Researcher: A tryptophan sits between a glutamate and a lysine on a strand of our target, an L,D-transpeptidase family protein from Pseudonocardia. The target sequence is: MVGPPRAFPLAVLAVAVLGTGNAHAQPAPPTPALIAGTPCATGYKACVSLGDQRAWLTDGAKVVSGPIDVISGGPGQETPSGNFAVEWKNKDHKSGEHKTPEGLPSPMPFAVFFAAGGIAFHEGTMDRPSAGCVRLPRAEAEKYFNILQVGDKVQVIGG

The starting design is a 75-residue minibinder: LHFNLEGVTAVMINAASGEPLPVEFPVDEDASVAENERRLAELVREVLRQLGSPVYVVMQDKDGNQRRVRVDPPQ

The two are predicted to dock like this:
Amino acid sequence: MVGPPRAFPLAVLAVAVLGTGNAHAQPAPPTPALIAGTPCATGYKACVSLGDQRAWLTDGAKVVSGPIDVISGGPGQETPSGNFAVEWKNKDHKSGEHKTPEGLPSPMPFAVFFAAGGIAFHEGTMDRPSAGCVRLPRAEAEKYFNILQVGDKVQVIGG
Amino acid sequence: LHFNLEGVTAVMINAASGEPLPVEFPVDEDASVAENERRLAELVREVLRQLGSPVYVVMQDKDGNQRRVRVDPPQ
Repeated sequence: MVGPPRAFPLAVLAVAVLGTGNAHAQPAPPTPALIAGTPCATGYKACVSLGDQRAWLTDGAKVVSGPIDVISGGPGQETPSGNFAVEWKNKDHKSGEHKTPEGLPSPMPFAVFFAAGGIAFHEGTMDRPSAGCVRLPRAEAEKYFNILQVGDKVQVIGG
Repeated sequence: LHFNLEGVTAVMINAASGEPLPVEFPVDEDASVAENERRLAELVREVLRQLGSPVYVVMQDKDGNQRRVRVDPPQ
């Protein structure tokens, strides 16, 4: 036995009466505005350009510090591009993934972690590519550590 | 977690809304690390009971080290 048909008249009237044409017209999503002087969108407290090897700190609307020179990951170990957030911070971090020549965990001073695989801002040498982290001069690494908070958005723009 | 819990501050964020909660954890500097951890856990349980949604607990020690922990309400 097939069941009886369902009642439909109220649903059709309610949709038409509520001006559903306007409710069905979706405005285009707003294009994100960029923070002036950076390639990053508003709302991002840290901005990295892999192509320029530069970074900025912002308040989400305006540059607060930078640009500064950075060194990011080299070929085969590229720093991931995309949208991230600060996950945790450790002032005197030692990396288990990278060892000193003596086999000890490598220092990552002023580490600010923002991406999977232990990717962080930290102080380090500026004369060769990293294994994926964004290395900063000491003064800037300390500034980033003190200013960035867990949850602050980080944008990394590819080259 | 590898924080030095002496001098730890903590803030809570509603994980569903992203909004900070008006709750502070005053560390008792005269209490042990374990006692402060127990007091924080009690506060978090109370907040979860009242709120009914997950929270992020963001902990900062005196050196500025920070970690975020997600805590879900009990089932």

How does it meet that strand?

Modeller: Every complex here is a computed model, and every outcome is a prediction drawn from those models, with nothing measured. The binder's third strand lies against the target, pairing the backbone of binder Q66 with that of target K89. Q66 also packs against target K89, Q149 and V150, and hydrogen-bonds to Q149 and the V150 backbone. Binder N65 rests on target N90 and bonds to the K91 backbone. Binder R67 lies against the tryptophan, W88, while binder V58 and R68 touch target V150.

Researcher: The first step is G64Y+R68T, both on the third strand. How does it fare?

Modeller: It ranks lower than the start. Binder G64 only grazed target K89 and F145, while R68 leaned on V150. The variant cannot be placed reliably, and neither substitution can be blamed alone.

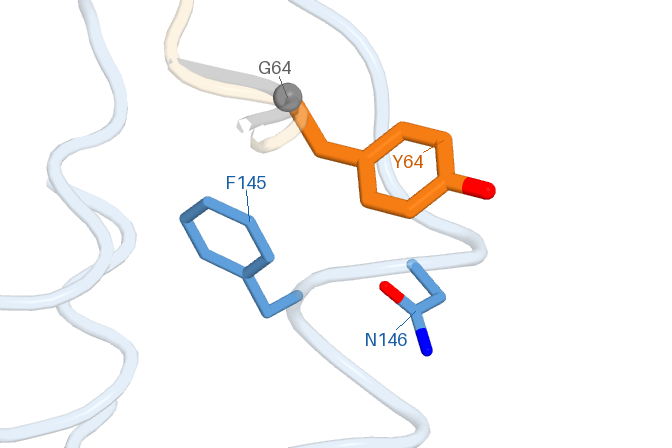
G64Y overlaid on the earlier pose near target F145 and N146, with the old residue gray, the new one orange and the target's residues blue. Dashes in these pictures mark polar contacts in a single prediction; only those that persist from model to model count as bonds in the text.

Researcher: What about N65D on that strand?

Modeller: Computed binding goes down, and the pose becomes uncertain. Asparagine's amide can donate a hydrogen bond, whereas aspartate only accepts, so the bond to the target K91 backbone may be what suffers.

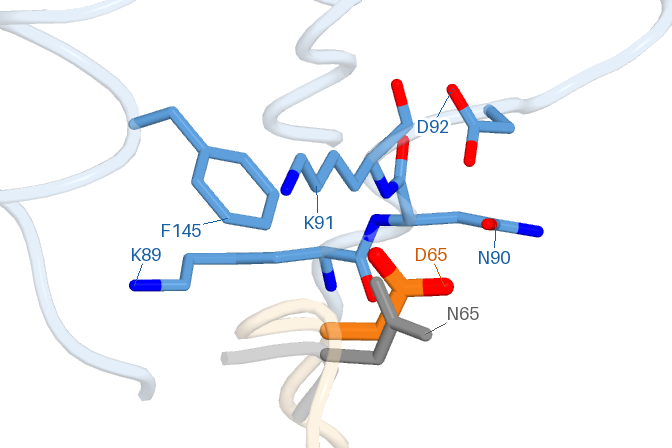
N65D overlaid on the earlier pose, with target N90, K91 and D92.

Researcher: And Q66E, next door?

Modeller: It is expected to hurt. Glutamine bonded to target Q149 and the V150 backbone, and glutamate yields no dependable pose. Trading a neutral donor for a negative charge probably suits this closely packed spot poorly, even with target K89 nearby.

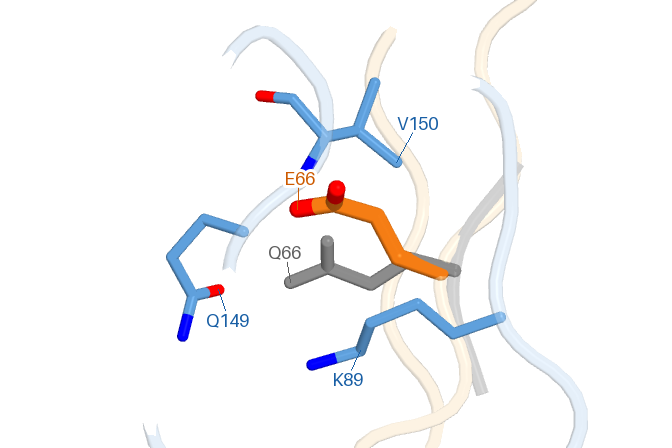
Q66E overlaid on the earlier pose, with target K89, Q149 and V150.

Researcher: How does N65Y+R67K do?

Modeller: Predicted affinity decreases. A bulky ring replaces the small amide at target N90 and K91, and lysine lacks the flat guanidinium group that arginine can lay against target W88. Either could matter, but there is no trustworthy pose to inspect.

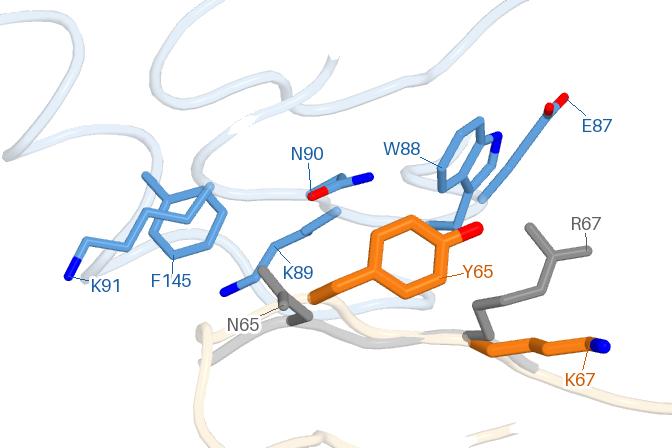
N65Y+R67K overlaid on the earlier pose, with target W88, N90 and K91.

Researcher: What happens with Q60V+N65H?

Modeller: The pair ranks lower. Binder Q60, on the second strand, only brushed target Q149, so disturbing the N65 bond to target K91 seems the likelier cause. The variant's placement is unresolved, however, and the two effects cannot be separated.

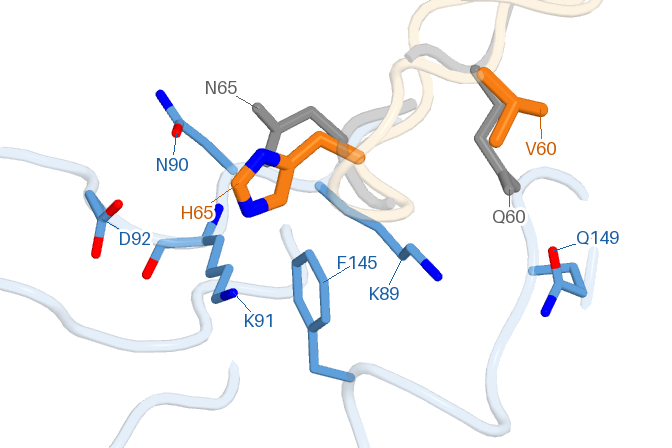
Q60V+N65H overlaid on the earlier pose, with target N90, K91 and Q149.

Researcher: And R68Y alone?

Modeller: Computed binding goes down. Arginine packed against target V150, and with tyrosine the binder finds no convincing position. A rigid ring may fit here less well than a flexible polar chain.

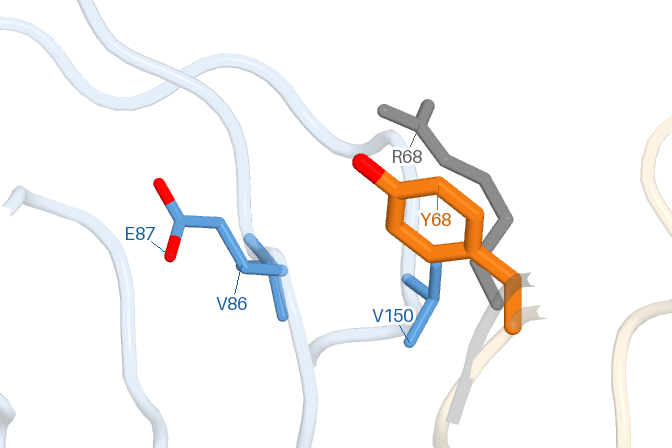
R68Y overlaid on the earlier pose, with target V86, E87 and V150.

Researcher: What of the combination R67K+R68Y?

Modeller: This is also expected to hurt. The arginines that met target W88 and V150 are both replaced, and the docking is doubtful. Since R68Y ranks lower by itself, this says little about R67K.

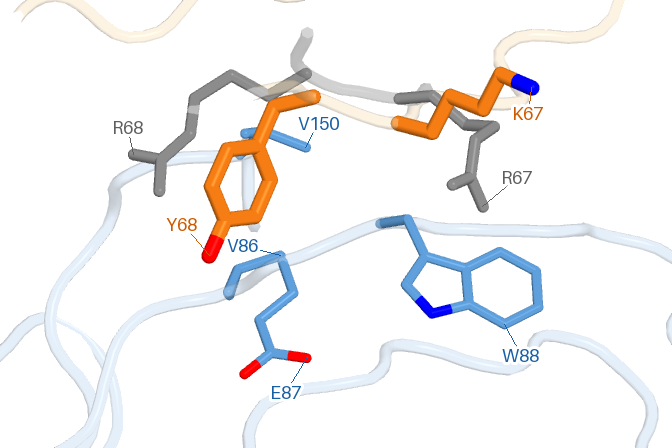
R67K+R68Y, with target V86, E87, W88 and V150.

Researcher: How about V58I, on the second strand?

Modeller: It ranks about level, so the start remains the running best. Isoleucine touches target V150 as valine did, while binder Q66 loses its packing against target Q149. The extra carbon brings no evident benefit.

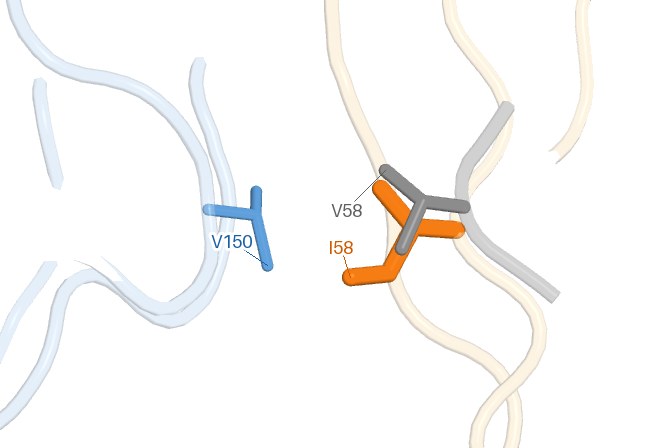
V58I beside target V150.

Researcher: What does P26E+R68K do?

Modeller: Predicted affinity increases, and this becomes the running best. The pose shifts, and binder K68 keeps the contact with target V150 while adding a salt bridge to target E87. Binder position 26, in a loop, has no stable contact before or after. The charge pair is a plausible explanation, though this step does not isolate it.

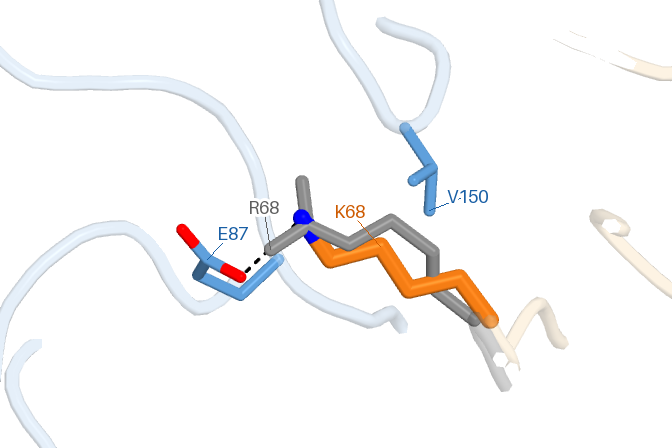
R68K with target E87 and V150, the old binder overlaid on the new pose.

Researcher: From there, what about P22V+L43D?

Modeller: It ranks lower. In the running best, binder loop residue P22 packs against target F8 and shares a backbone hydrogen bond with it, while L43 on the first helix touches target P5. The variant shifts, and neither new residue holds on to that N-terminal stretch, which may explain the drop.

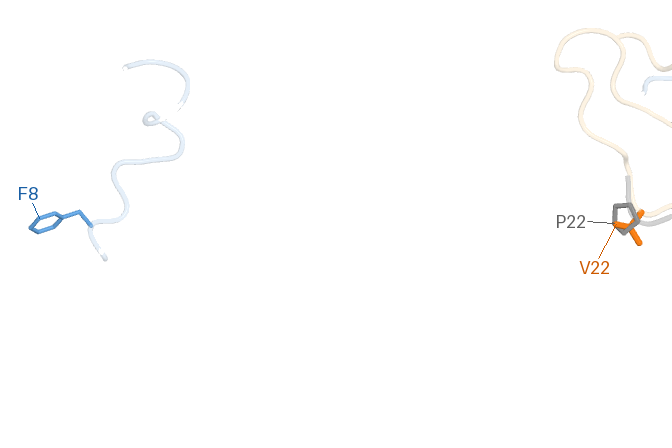
P22V with target F8.

Researcher: And E26D+R39F?

Modeller: Computed binding goes down. Binder position 26 stays out of steady contact, and first-helix residue 39 loses its faint touch on target V2 and G3. As the pose moves, the salt bridge from binder K68 to target E87 disappears, so the cost may be indirect.

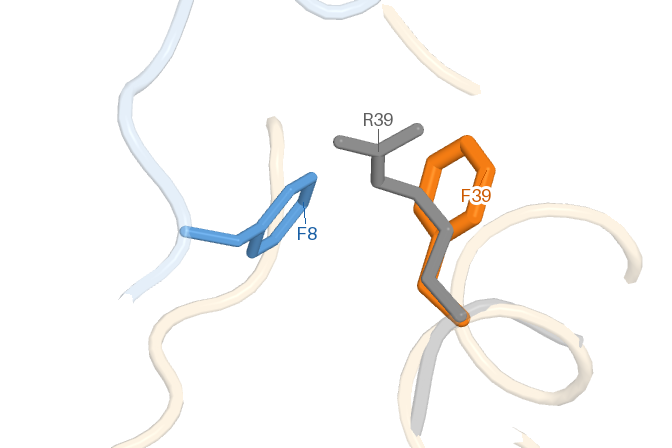
R39F with target F8, the old binder overlaid on the new pose.

Researcher: What comes of M12R, on the first strand?

Modeller: It ranks far higher and is carried forward. Methionine had no lasting contact, and arginine just reaches target Q149 and V150. The binder repositions, with its N14 gaining a hydrogen bond to the target V150 backbone and its Q66 losing packing against Q149. Arginine's light contacts hardly explain so large a gain, so the rearrangement may contribute.

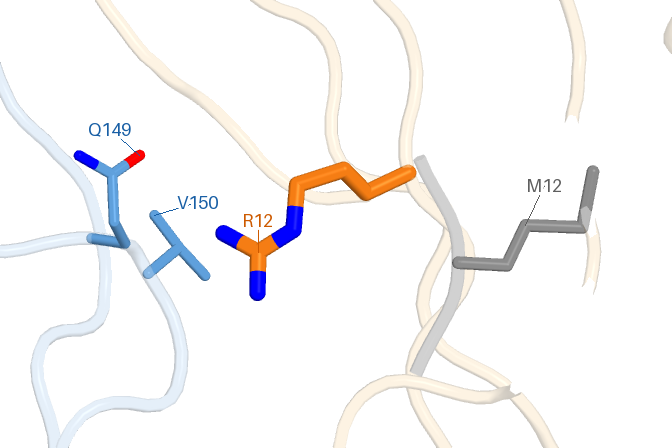
M12R with target Q149 and V150.

Researcher: How does N14S+D63L compare?

Modeller: Predicted affinity decreases. On the binder's first strand, serine loses the N14 bond to the target V150 backbone, perhaps because it is too short. Loop position 63 skims target K91 and F145 with either side chain. Binder Q66 regains its packing against target Q149, but that does not compensate.

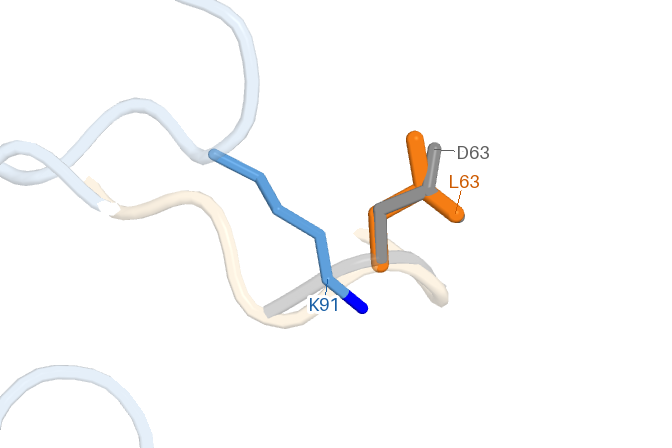
D63L beside target K91.

Researcher: What about N65T+Q66E?

Modeller: It ranks far lower. Both amides along the target's K89 to K91 stretch are replaced, and no reliable pose emerges. The result agrees with Q66E alone, though threonine's share is unknown.

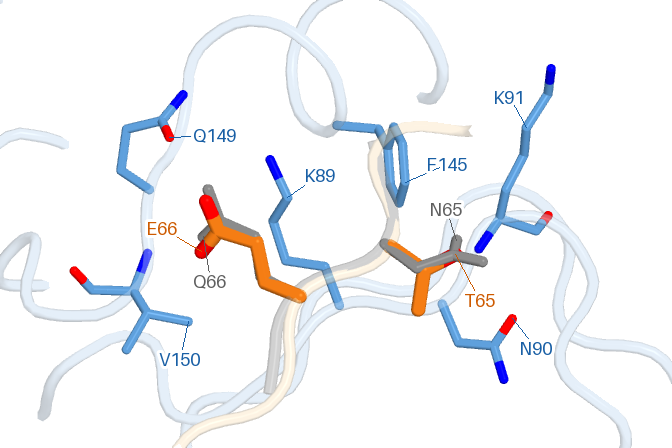
N65T+Q66E overlaid on the earlier pose, with target K89, N90, K91, Q149 and V150.

Researcher: And D63V+K68Q?

Modeller: Computed binding is essentially unchanged, and the running best stays. In that design's model, binder K68 packs against target E87 and V150. Glutamine keeps the V150 contact and bonds to the E87 backbone, while binder Q66 regains packing against target Q149. Binder position 63 remains marginal. A positive charge at 68 may therefore be dispensable.

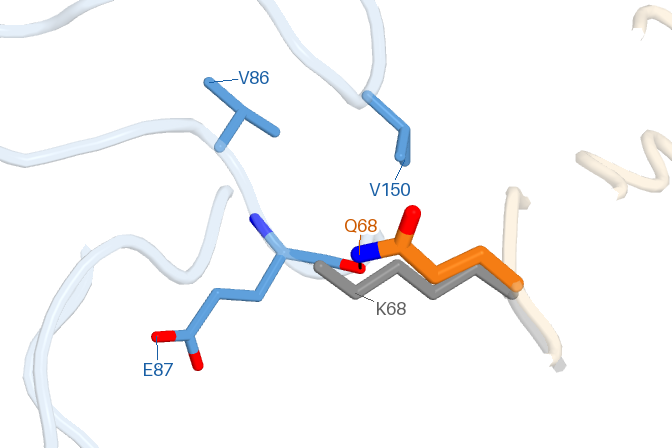
K68Q with target V86, E87 and V150.

Researcher: What does G64L do on the third strand?

Modeller: It is expected to help, and it joins the running best. Where glycine scarcely met target K89 and F145, leucine packs against F145 and N146 on a target helix. Binder Q66 also packs against target Q149 again. Leucine probably covers nonpolar surface that glycine left open. The earlier tyrosine came with R68T, so it is no clean comparison.

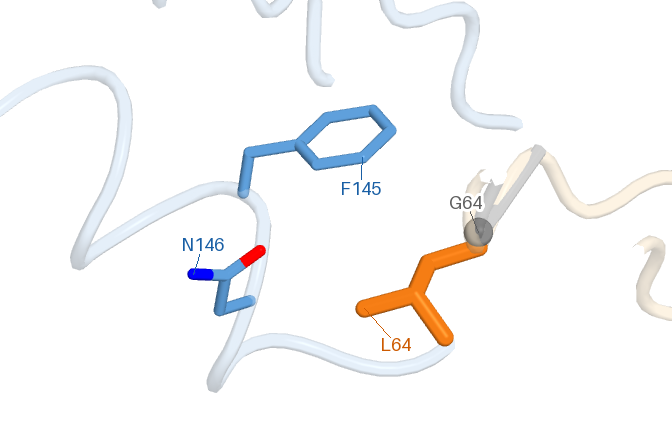
G64L with target F145 and N146, the old binder overlaid on the new pose.

Researcher: How does R12H+N65S fare?

Modeller: Predicted affinity decreases sharply. In the running best, binder R12 now packs against target Q149 and bonds to the V150 backbone, while binder N65 holds target N90 and K91. Both replacements are shorter and may fail to reach, but the variant's pose is too uncertain to tell.

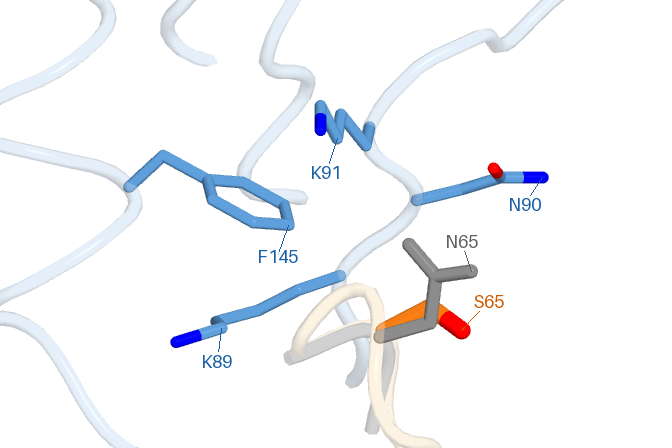
N65S overlaid on the earlier pose, with target K89, N90, K91 and F145.

Researcher: And R12F by itself?

Modeller: Computed binding goes down steeply. Phenylalanine keeps neither of arginine's contacts with target Q149 and V150, and the binder adopts a different pose. With methionine also far behind arginine, this position appears to need a long hydrogen-bond donor more than hydrophobic bulk.

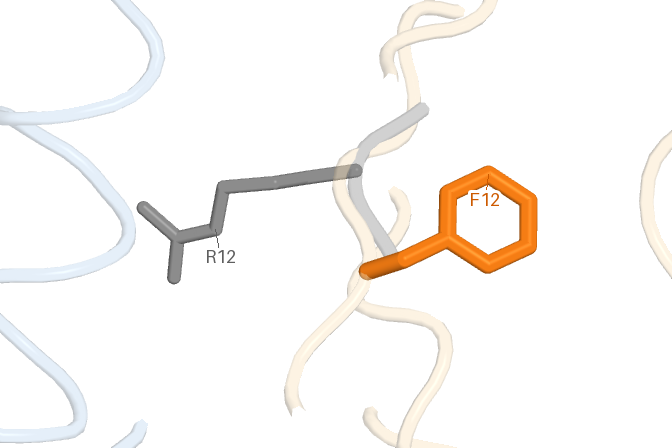
R12F, the old binder overlaid on the new pose, with no target residue near enough to draw.

Researcher: Which design comes out best overall?

Modeller: The one carrying M12R+P26E+G64L+R68K, which ranks far higher than the start and has a confidently predicted interface. Its sequence is: LHFNLEGVTAVRINAASGEPLPVEFEVDEDASVAENERRLAELVREVLRQLGSPVYVVMQDKDLNQRKVRVDPPQ

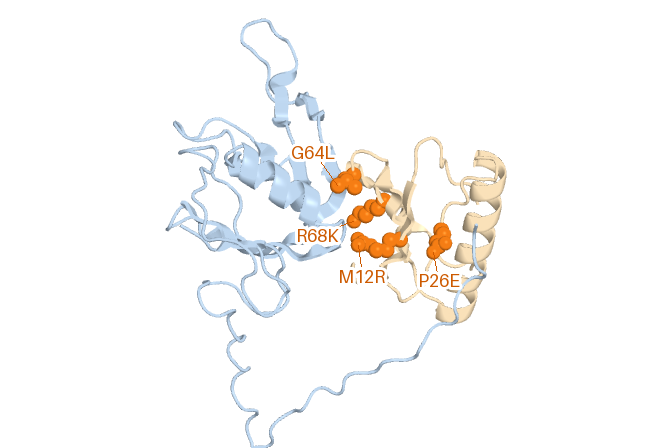
The final complex, with the target pale blue, the binder pale orange and the side chains that differ from the start as orange spheres.

Researcher: What does this target want from a binder?

Modeller: The predictions favor a strand paired with target K89 and carrying two neutral amides: binder N65 for target N90 and the K91 backbone, and binder Q66 for target Q149 and V150. They also favor first-strand donors that reach the V150 backbone, with R12 best supported and N14 alongside it.

Around that polar center, they favor leucine at binder 64 against target F145 and N146, valine or isoleucine at 58 against target V150, and a flexible polar residue at 68, lysine or apparently glutamine, between target E87 and V150.

The clearest things to avoid are acids at binder 65 or 66 and aromatic rings at 12 or 68, since N65D, Q66E, R12F and R68Y each lower predicted binding on their own. Every other replacement of N65 also ranks lower, though always in company with a second substitution.